# Substitutions in a minibinder against Sigma-70 region 2

The target is Sigma-70 region 2 from Actinomycetes.

Target sequence: MGDLDEAASVFTGVRPRLFGIAYRMLGSASEADGLLQDVWLRWQATDRSVVDNPGAFLATTTTRLAIDELRSARARRETYVGPWLRSRSTPARTRSWVPSAGRRWNSRS

Starting binder sequence: MLTLEEIWKKNNKKLSEFVKENMPELAEKFKEMFDEDFDESLSAMDFLIKLLLKVAEIFELIEDEKVEKKLKKILFEINKDFFEQEQ

Computed backbone of the complex, before any changes:
Amino acid sequence: MGDLDEAASVFTGVRPRLFGIAYRMLGSASEADGLLQDVWLRWQATDRSVVDNPGAFLATTTTRLAIDELRSARARRETYVGPWLRSRSTPARTRSWVPSAGRRWNSRS
Amino acid sequence: MLTLEEIWKKNNKKLSEFVKENMPELAEKFKEMFDEDFDESLSAMDFLIKLLLKVAEIFELIEDEKVEKKLKKILFEINKDFFEQEQ
Repeated sequence: MGDLDEAASVFTGVRPRLFGIAYRMLGSASEADGLLQDVWLRWQATDRSVVDNPGAFLATTTTRLAIDELRSARARRETYVGPWLRSRSTPARTRSWVPSAGRRWNSRS
Repeated sequence: MLTLEEIWKKNNKKLSEFVKENMPELAEKFKEMFDEDFDESLSAMDFLIKLLLKVAEIFELIEDEKVEKKLKKILFEINKDFFEQEQ
């Protein structure tokens, strides 16, 4: 079993929980998916031999990245967006996702 | 062997003590945040997210790298508690 295959197995096993964290903190499945791609890249680059609790490590990484995204999004809203851009200019179709995967963790628990 | 309520109370206390020790001028601002009662109707994930959002608010106010490192350790412990709860 290759080292990368083992890393992928660990990540895949906890991914639903990581997505739950990211989605609940960010409010967007698209942003949560993008954030988890970053978490995966960091996991690949991590010296996994020194990681005592991979699930807790990955959840912590996910949380920190989500916090950074919330800070960035807040800064953009405070400088850029008034209620004006969000209200009623057009009834823009928001594409909601999430595919079937949303049924498990997008519902209220 | 800790219950979800005990994990909730323990981690709110850790965050409260962290603020008092490392950011004492902000302790009053955060006082009510750490006195939040346990709500039996919420799931473990709901409690985890509540704690993580509290951590997020504290992170926004830290300017000292040493203090930031201490909070990151607490963040790891919170996540570890909730993963161990499910195992």

All structures and binding effects here are computed predictions, not measurements.

## 1. M45→F

Is predicted binding gained or reduced with M45→F, in the binder's helix 3?

Result: Gained, by a wide margin over the starting design. Methionine lies against target I21 and R24, whereas phenylalanine covers G20 and I21. Glycine has no side chain, so it may leave room for a flat ring. Binder L52 also reaches target I21, while binder F82 loses a backbone hydrogen bond to target R17. This mutant becomes the reference, the design we build on and compare against.

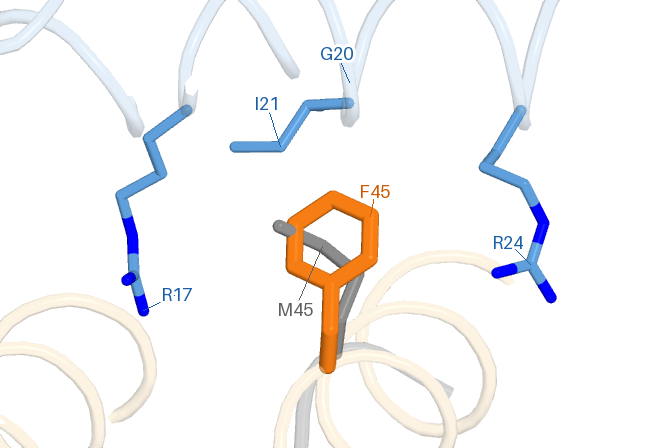
M45→F, with the old side chain gray, the new one orange, and target R17, G20, I21 and R24 blue. The close-ups each come from a single predicted structure, whose polar contacts are dashed; a bond that most other predictions lack is treated as absent in the text.

## 2. F59→Y and Q85→F

Do F59→Y in helix 3 and Q85→F in helix 4 favour binding or disfavour it?

Result: They are predicted to favour it. Y59 keeps the ring's contact with target I67 and adds a backbone hydrogen bond to R71, and binder K80 now meets target A56. Position 85 has no lasting target contact before or after, though neither substitution can be credited alone. Both enter the reference.

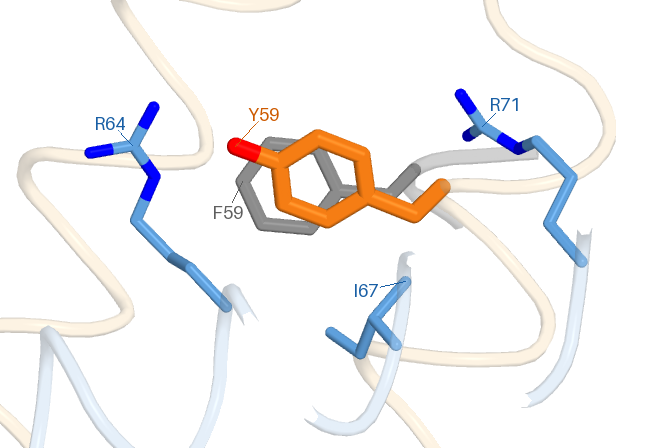
F59→Y beside target R64, I67 and R71.

## 3. F76→L

Does F76→L, in helix 4, improve recognition of the target?

Result: No, predicted recognition worsens sharply. F76 rests against target A56, F57 and T60, and with leucine the binder cannot be placed reliably. Hydrophobicity alone seems insufficient here, perhaps because the patch needs a broad aromatic face. We keep F76.

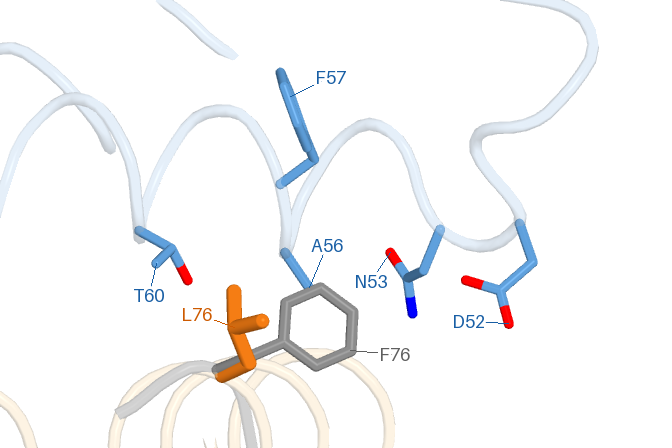
F76→L laid onto the reference pose, near target A56, F57 and T60.

## 4. A56→S

If we swap in A56→S on helix 3, does the binder hold on any differently?

Result: Not really; the modelled hold is about the same. Serine sits against target I67 just as alanine does, suggesting that a small side chain here can carry a hydroxyl at little cost. The reference retains alanine.

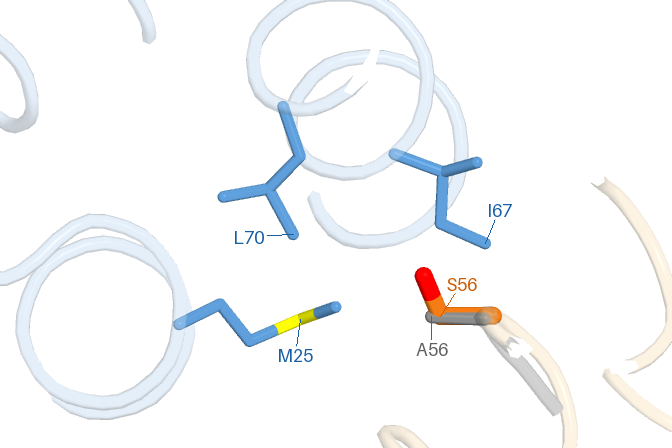
Binder A56→S with target M25, I67 and L70.

## 5. L48→E and N79→L

Is binding gained or reduced with L48→E in helix 3 and N79→L in helix 4?

Result: Greatly reduced, the prediction says. Position 48 trades packing against target I21 for a salt bridge to R17. L79 touches target A59 and T60 but cannot make asparagine's hydrogen bond to T60. Binder F45 gains target R24, and binder F83 loses target V14. Either substitution could be responsible, and neither is kept.

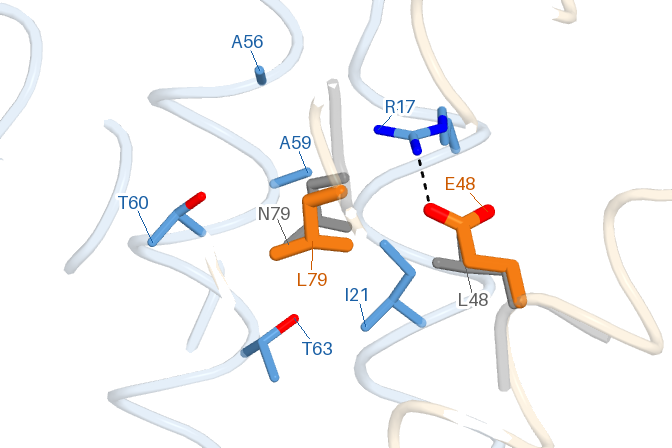
N79→L and L48→E among target R17, I21, A59 and T60.

## 6. N79→R and F82→E

Do N79→R and F82→E, both in helix 4, favour binding or disfavour it?

Result: They strongly disfavour predicted binding. In the reference, N79 hydrogen-bonds to target T60, while F82 only grazes target R17. The mutant has no dependable bound arrangement. A long, charged arginine may fit poorly against target A59 and T60, although the pair leaves the cause open. The reference stands.

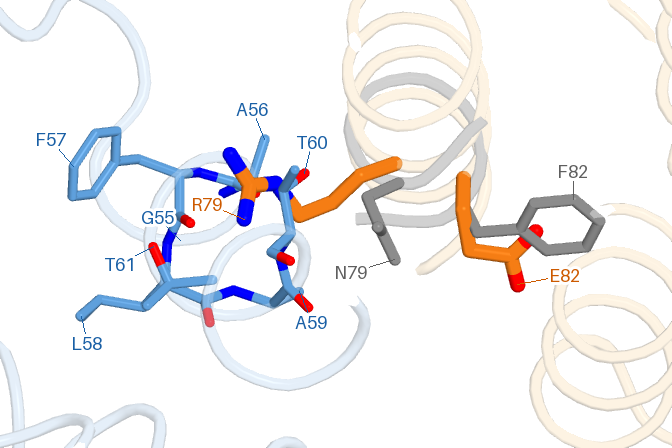
N79→R and F82→E laid onto the reference pose, near target A56, A59 and T60.

## 7. L75→A and F83→Y

Do L75→A and F83→Y, in helix 4, confer improved recognition?

Result: No; computed recognition is essentially unaffected. L75 lies across target T60, T63 and R64, while alanine merely brushes T60. Y83 keeps target R17 and G55 and exchanges V14 for N53 and A56. Binder N79 shifts its hydrogen bond from target T60 to T63, and binder L52 leaves target I21. Gains may offset losses, or both substitutions may be harmless. Neither goes forward.

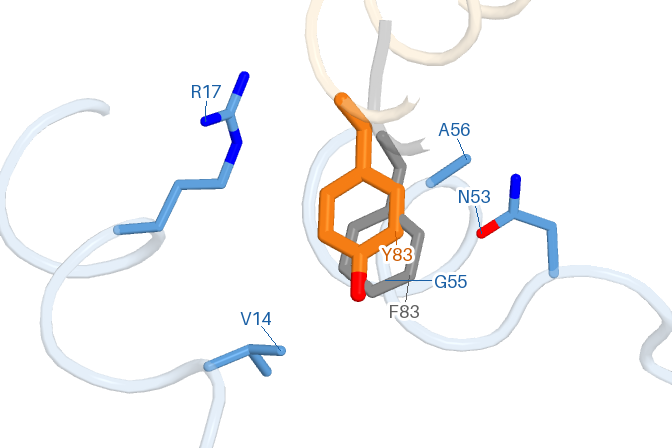
F83→Y with target V14, R17, N53, G55 and A56.

## 8. I49→L

With I49→L in helix 3, does the binder hold the target any differently?

Result: Yes, it is predicted to lose much of its hold. Both isomers touch target I21 and R24, but binder D46 loses its salt bridge to target R24, and binder L48 and K80 part from target I21 and A56, respectively. Moving the side chain's branch point may alter how the binder seats itself. I49 stays.

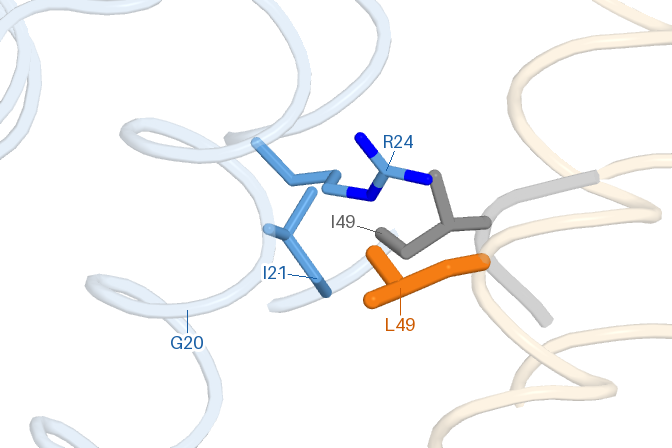
I49→L beside target G20, I21 and R24.

## 9. V55→S and F76→R

Is binding gained or reduced with V55→S in helix 3 and F76→R in helix 4?

Result: Predicted binding is heavily reduced. V55 hardly reaches target I67, whereas F76 covers target A56, F57 and T60. No trustworthy complex emerges for the mutant. Given mutant 3, losing the ring is the likelier cause, though serine may contribute. Both are dropped.

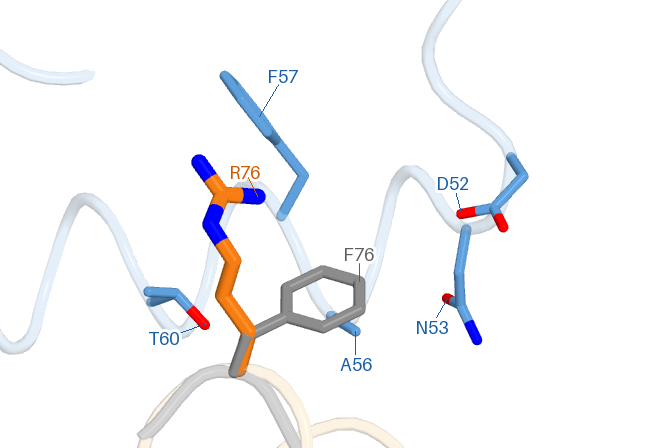
F76→R laid onto the reference pose, by target A56, F57 and T60.

## 10. K72→L and F83→Q

Do K72→L and F83→Q, in helix 4, favour binding or disfavour it?

Result: They disfavour it, as modelled. Leucine removes a positive charge beside target R64 and contacts I67 instead. Glutamine gives up the ring's packing against target V14, R17 and G55, touching N53 and hydrogen-bonding to the backbone of target D52 and N53. The binder also sits differently, so blaming the lost ring is only a guess. The reference is unchanged.

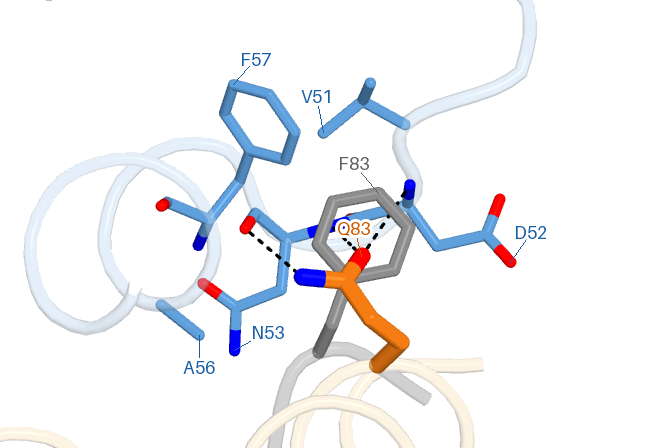
F83→Q near target D52 and N53, with the old binder laid onto the new pose.

## 11. N79→F

Does N79→F, in helix 4, improve recognition of the target?

Result: No, predicted recognition is far worse. The ring reaches target I21, A56, A59, T60 and T63, but the hydrogen bond to T60 disappears. Binder E68 gains a salt bridge to target R64, binder F83 exchanges target V14 for A56 and A59, and binder L48 and K80 lose their packing. Together with mutants 5 and 6, this suggests that the site prefers a compact polar side chain to broader hydrophobic contact. We keep N79.

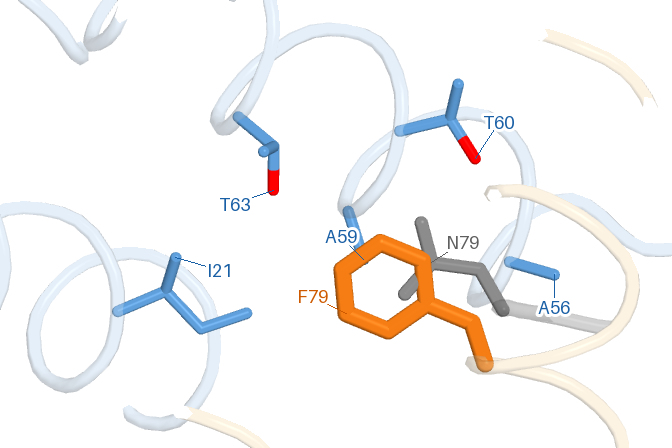
N79→F among target I21, A56, A59, T60 and T63.

## 12. L75→K

If we put L75→K into helix 4, does the binder's grip change?

Result: Yes, the expected grip is much weaker. Leucine lies against target T60, T63 and R64, and with lysine the binder's placement becomes uncertain. Since alanine is tolerated in mutant 7, the trouble is plausibly a positive charge beside target R64, more than lost packing. L75 remains.

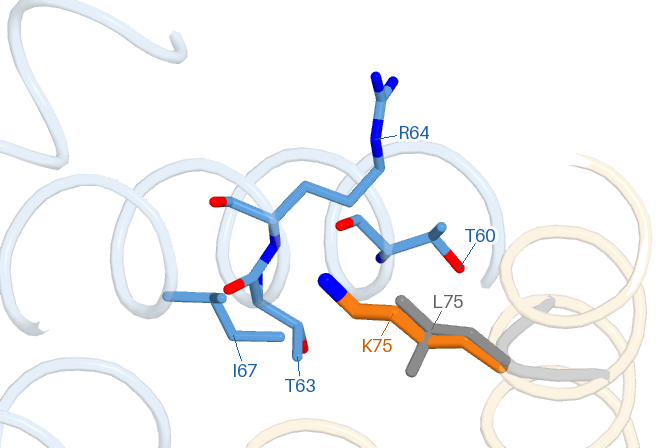
L75→K laid onto the reference pose, with target T60, T63, R64 and I67.

## 13. K72→D

Is binding gained or reduced with K72→D, in helix 4?

Result: Gained, according to the prediction. Lysine puts a like charge next to target R64, whereas aspartate forms a salt bridge with it. Binder E68 also pairs with that arginine, and binder Y59 settles against it. Turning repulsion into attraction probably explains the gain. This mutant becomes the reference.

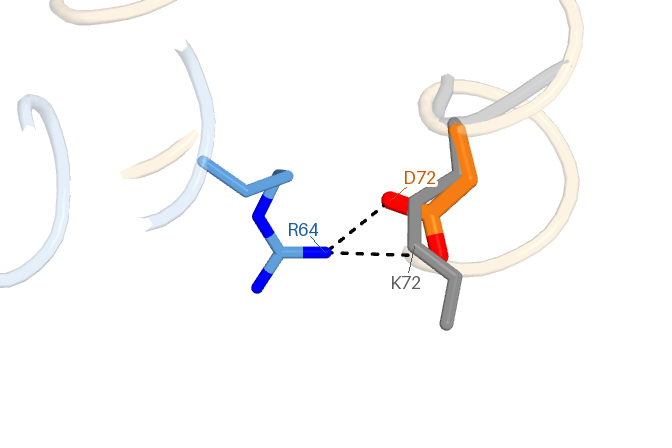
K72→D beside target R64.

## 14. F83→W

Does F83→W, in helix 4, favour predicted binding or disfavour it?

Result: Neither, it seems. Tryptophan preserves the contacts with target V14, R17 and G55 and adds a hydrogen bond to N53. Binder E60 and F76 lose packing against target R74 and F57, respectively, which may cancel any benefit. The reference keeps F83.

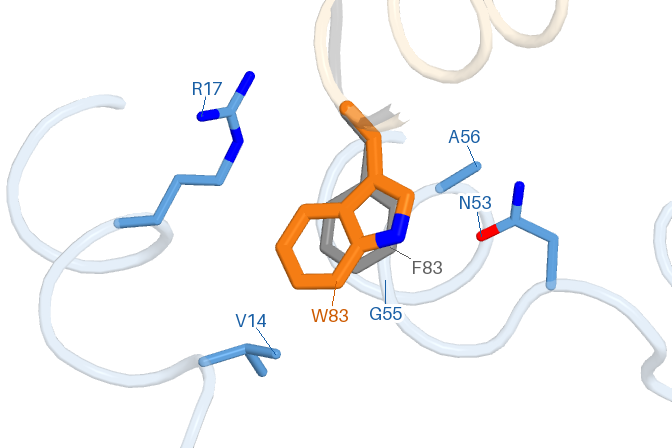
F83→W with target V14, R17, N53 and G55, the old binder laid onto the new pose.

## 15. F83→L

Does F83→L confer improved recognition?

Result: No; modelled recognition is about the same. Leucine retains target R17 and G55 but misses V14, and binder E60 loses its packing against target R74. Unlike position 76, this helix 4 site apparently manages without a ring. The substitution is not adopted.

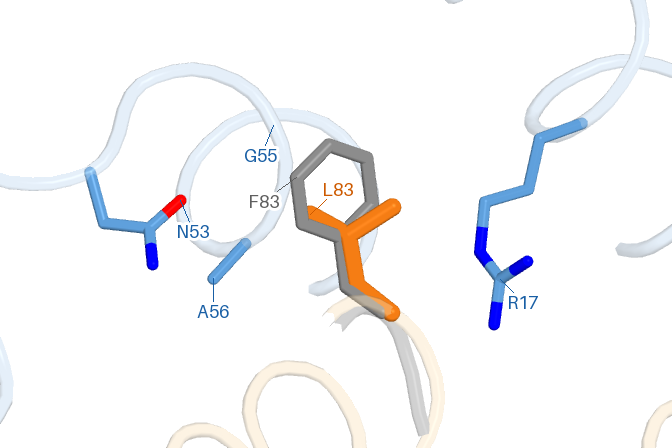
F83→L near target R17 and G55, the old binder laid onto the new pose.

## 16. L48→E and F76→Y

If we swap in L48→E on helix 3 and F76→Y on helix 4, does the binder hold on differently?

Result: Not really; the predicted hold is much as before. E48 again trades target I21 for a salt bridge to R17. Y76 keeps target A56 and F57 and adds W105. Binder Y59 gains a backbone hydrogen bond to target R71, while binder E60 loses packing against target R74. Tolerance of E48 here points toward N79→L as the problem in mutant 5, though the backgrounds differ. Neither substitution is retained.

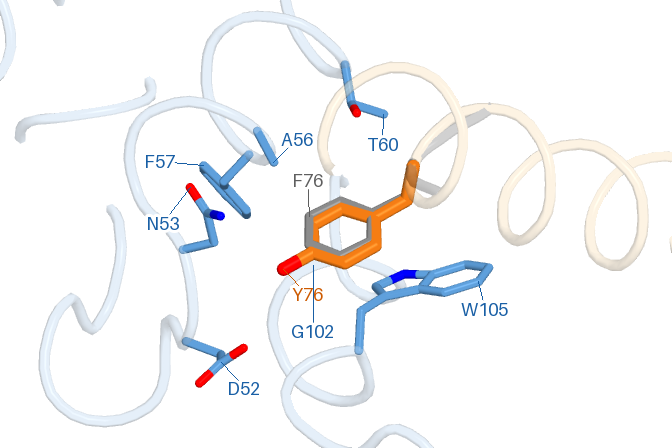
F76→Y with target A56, F57 and W105, the old binder laid onto the new pose.

## 17. E60→Q

Is binding gained or reduced with E60→Q, in helix 3?

Result: Neither; computed binding is about unchanged. Glutamate lies against target R71 and R74 and forms a salt bridge with R74, while glutamine only skims target I67, L70, R71 and R74. A new salt bridge from binder E68 to target R71 may compensate. E60 stays.

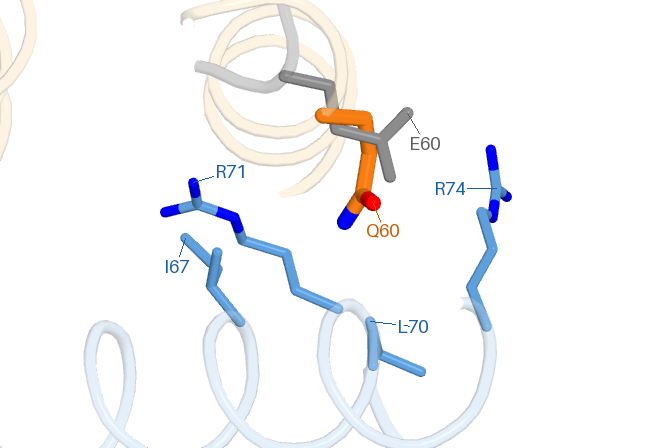
E60→Q beside target I67, L70, R71 and R74.

## What does this target want from a binder?

The best design is mutant 13, which carries M45→F, F59→Y, K72→D and Q85→F and is predicted to bind far better than the start.

Final sequence: MLTLEEIWKKNNKKLSEFVKENMPELAEKFKEMFDEDFDESLSAFDFLIKLLLKVAEIYELIEDEKVEKKLDKILFEINKDFFEFEQ

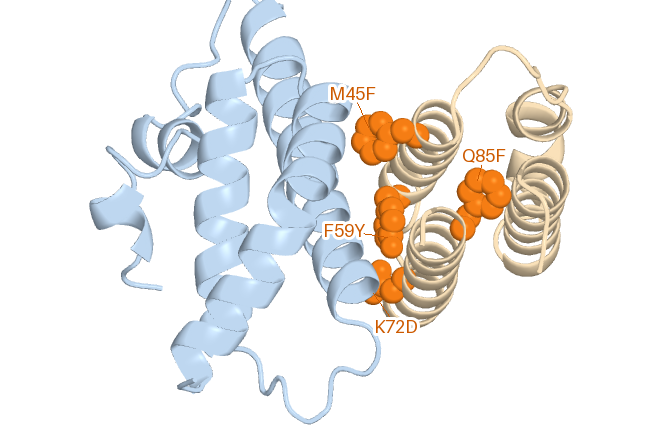
The whole final complex, with the target pale blue, the binder pale orange, and side chains that differ from the start as orange spheres.

The predictions favour a largely hydrophobic face on binder helices 3 and 4, with well-placed polar groups. On helix 3, they favour phenylalanine at 45 over target G20 and I21, and isoleucine at 49 against target I21 and R24. On helix 4, they favour a negative charge at 72 facing target R64, an aromatic ring at 76 on target A56 and F57, and asparagine at 79 within hydrogen-bonding reach of target T60.

Binder positions 56, 60 and 83 appear more forgiving: 56 accepts serine, 60 accepts glutamine, and 83 takes several sizeable hydrophobic side chains. The predictions argue against lysine at binder 72 or 75, removing the ring at 76, adding bulk at 79, and even the modest change to leucine at 49.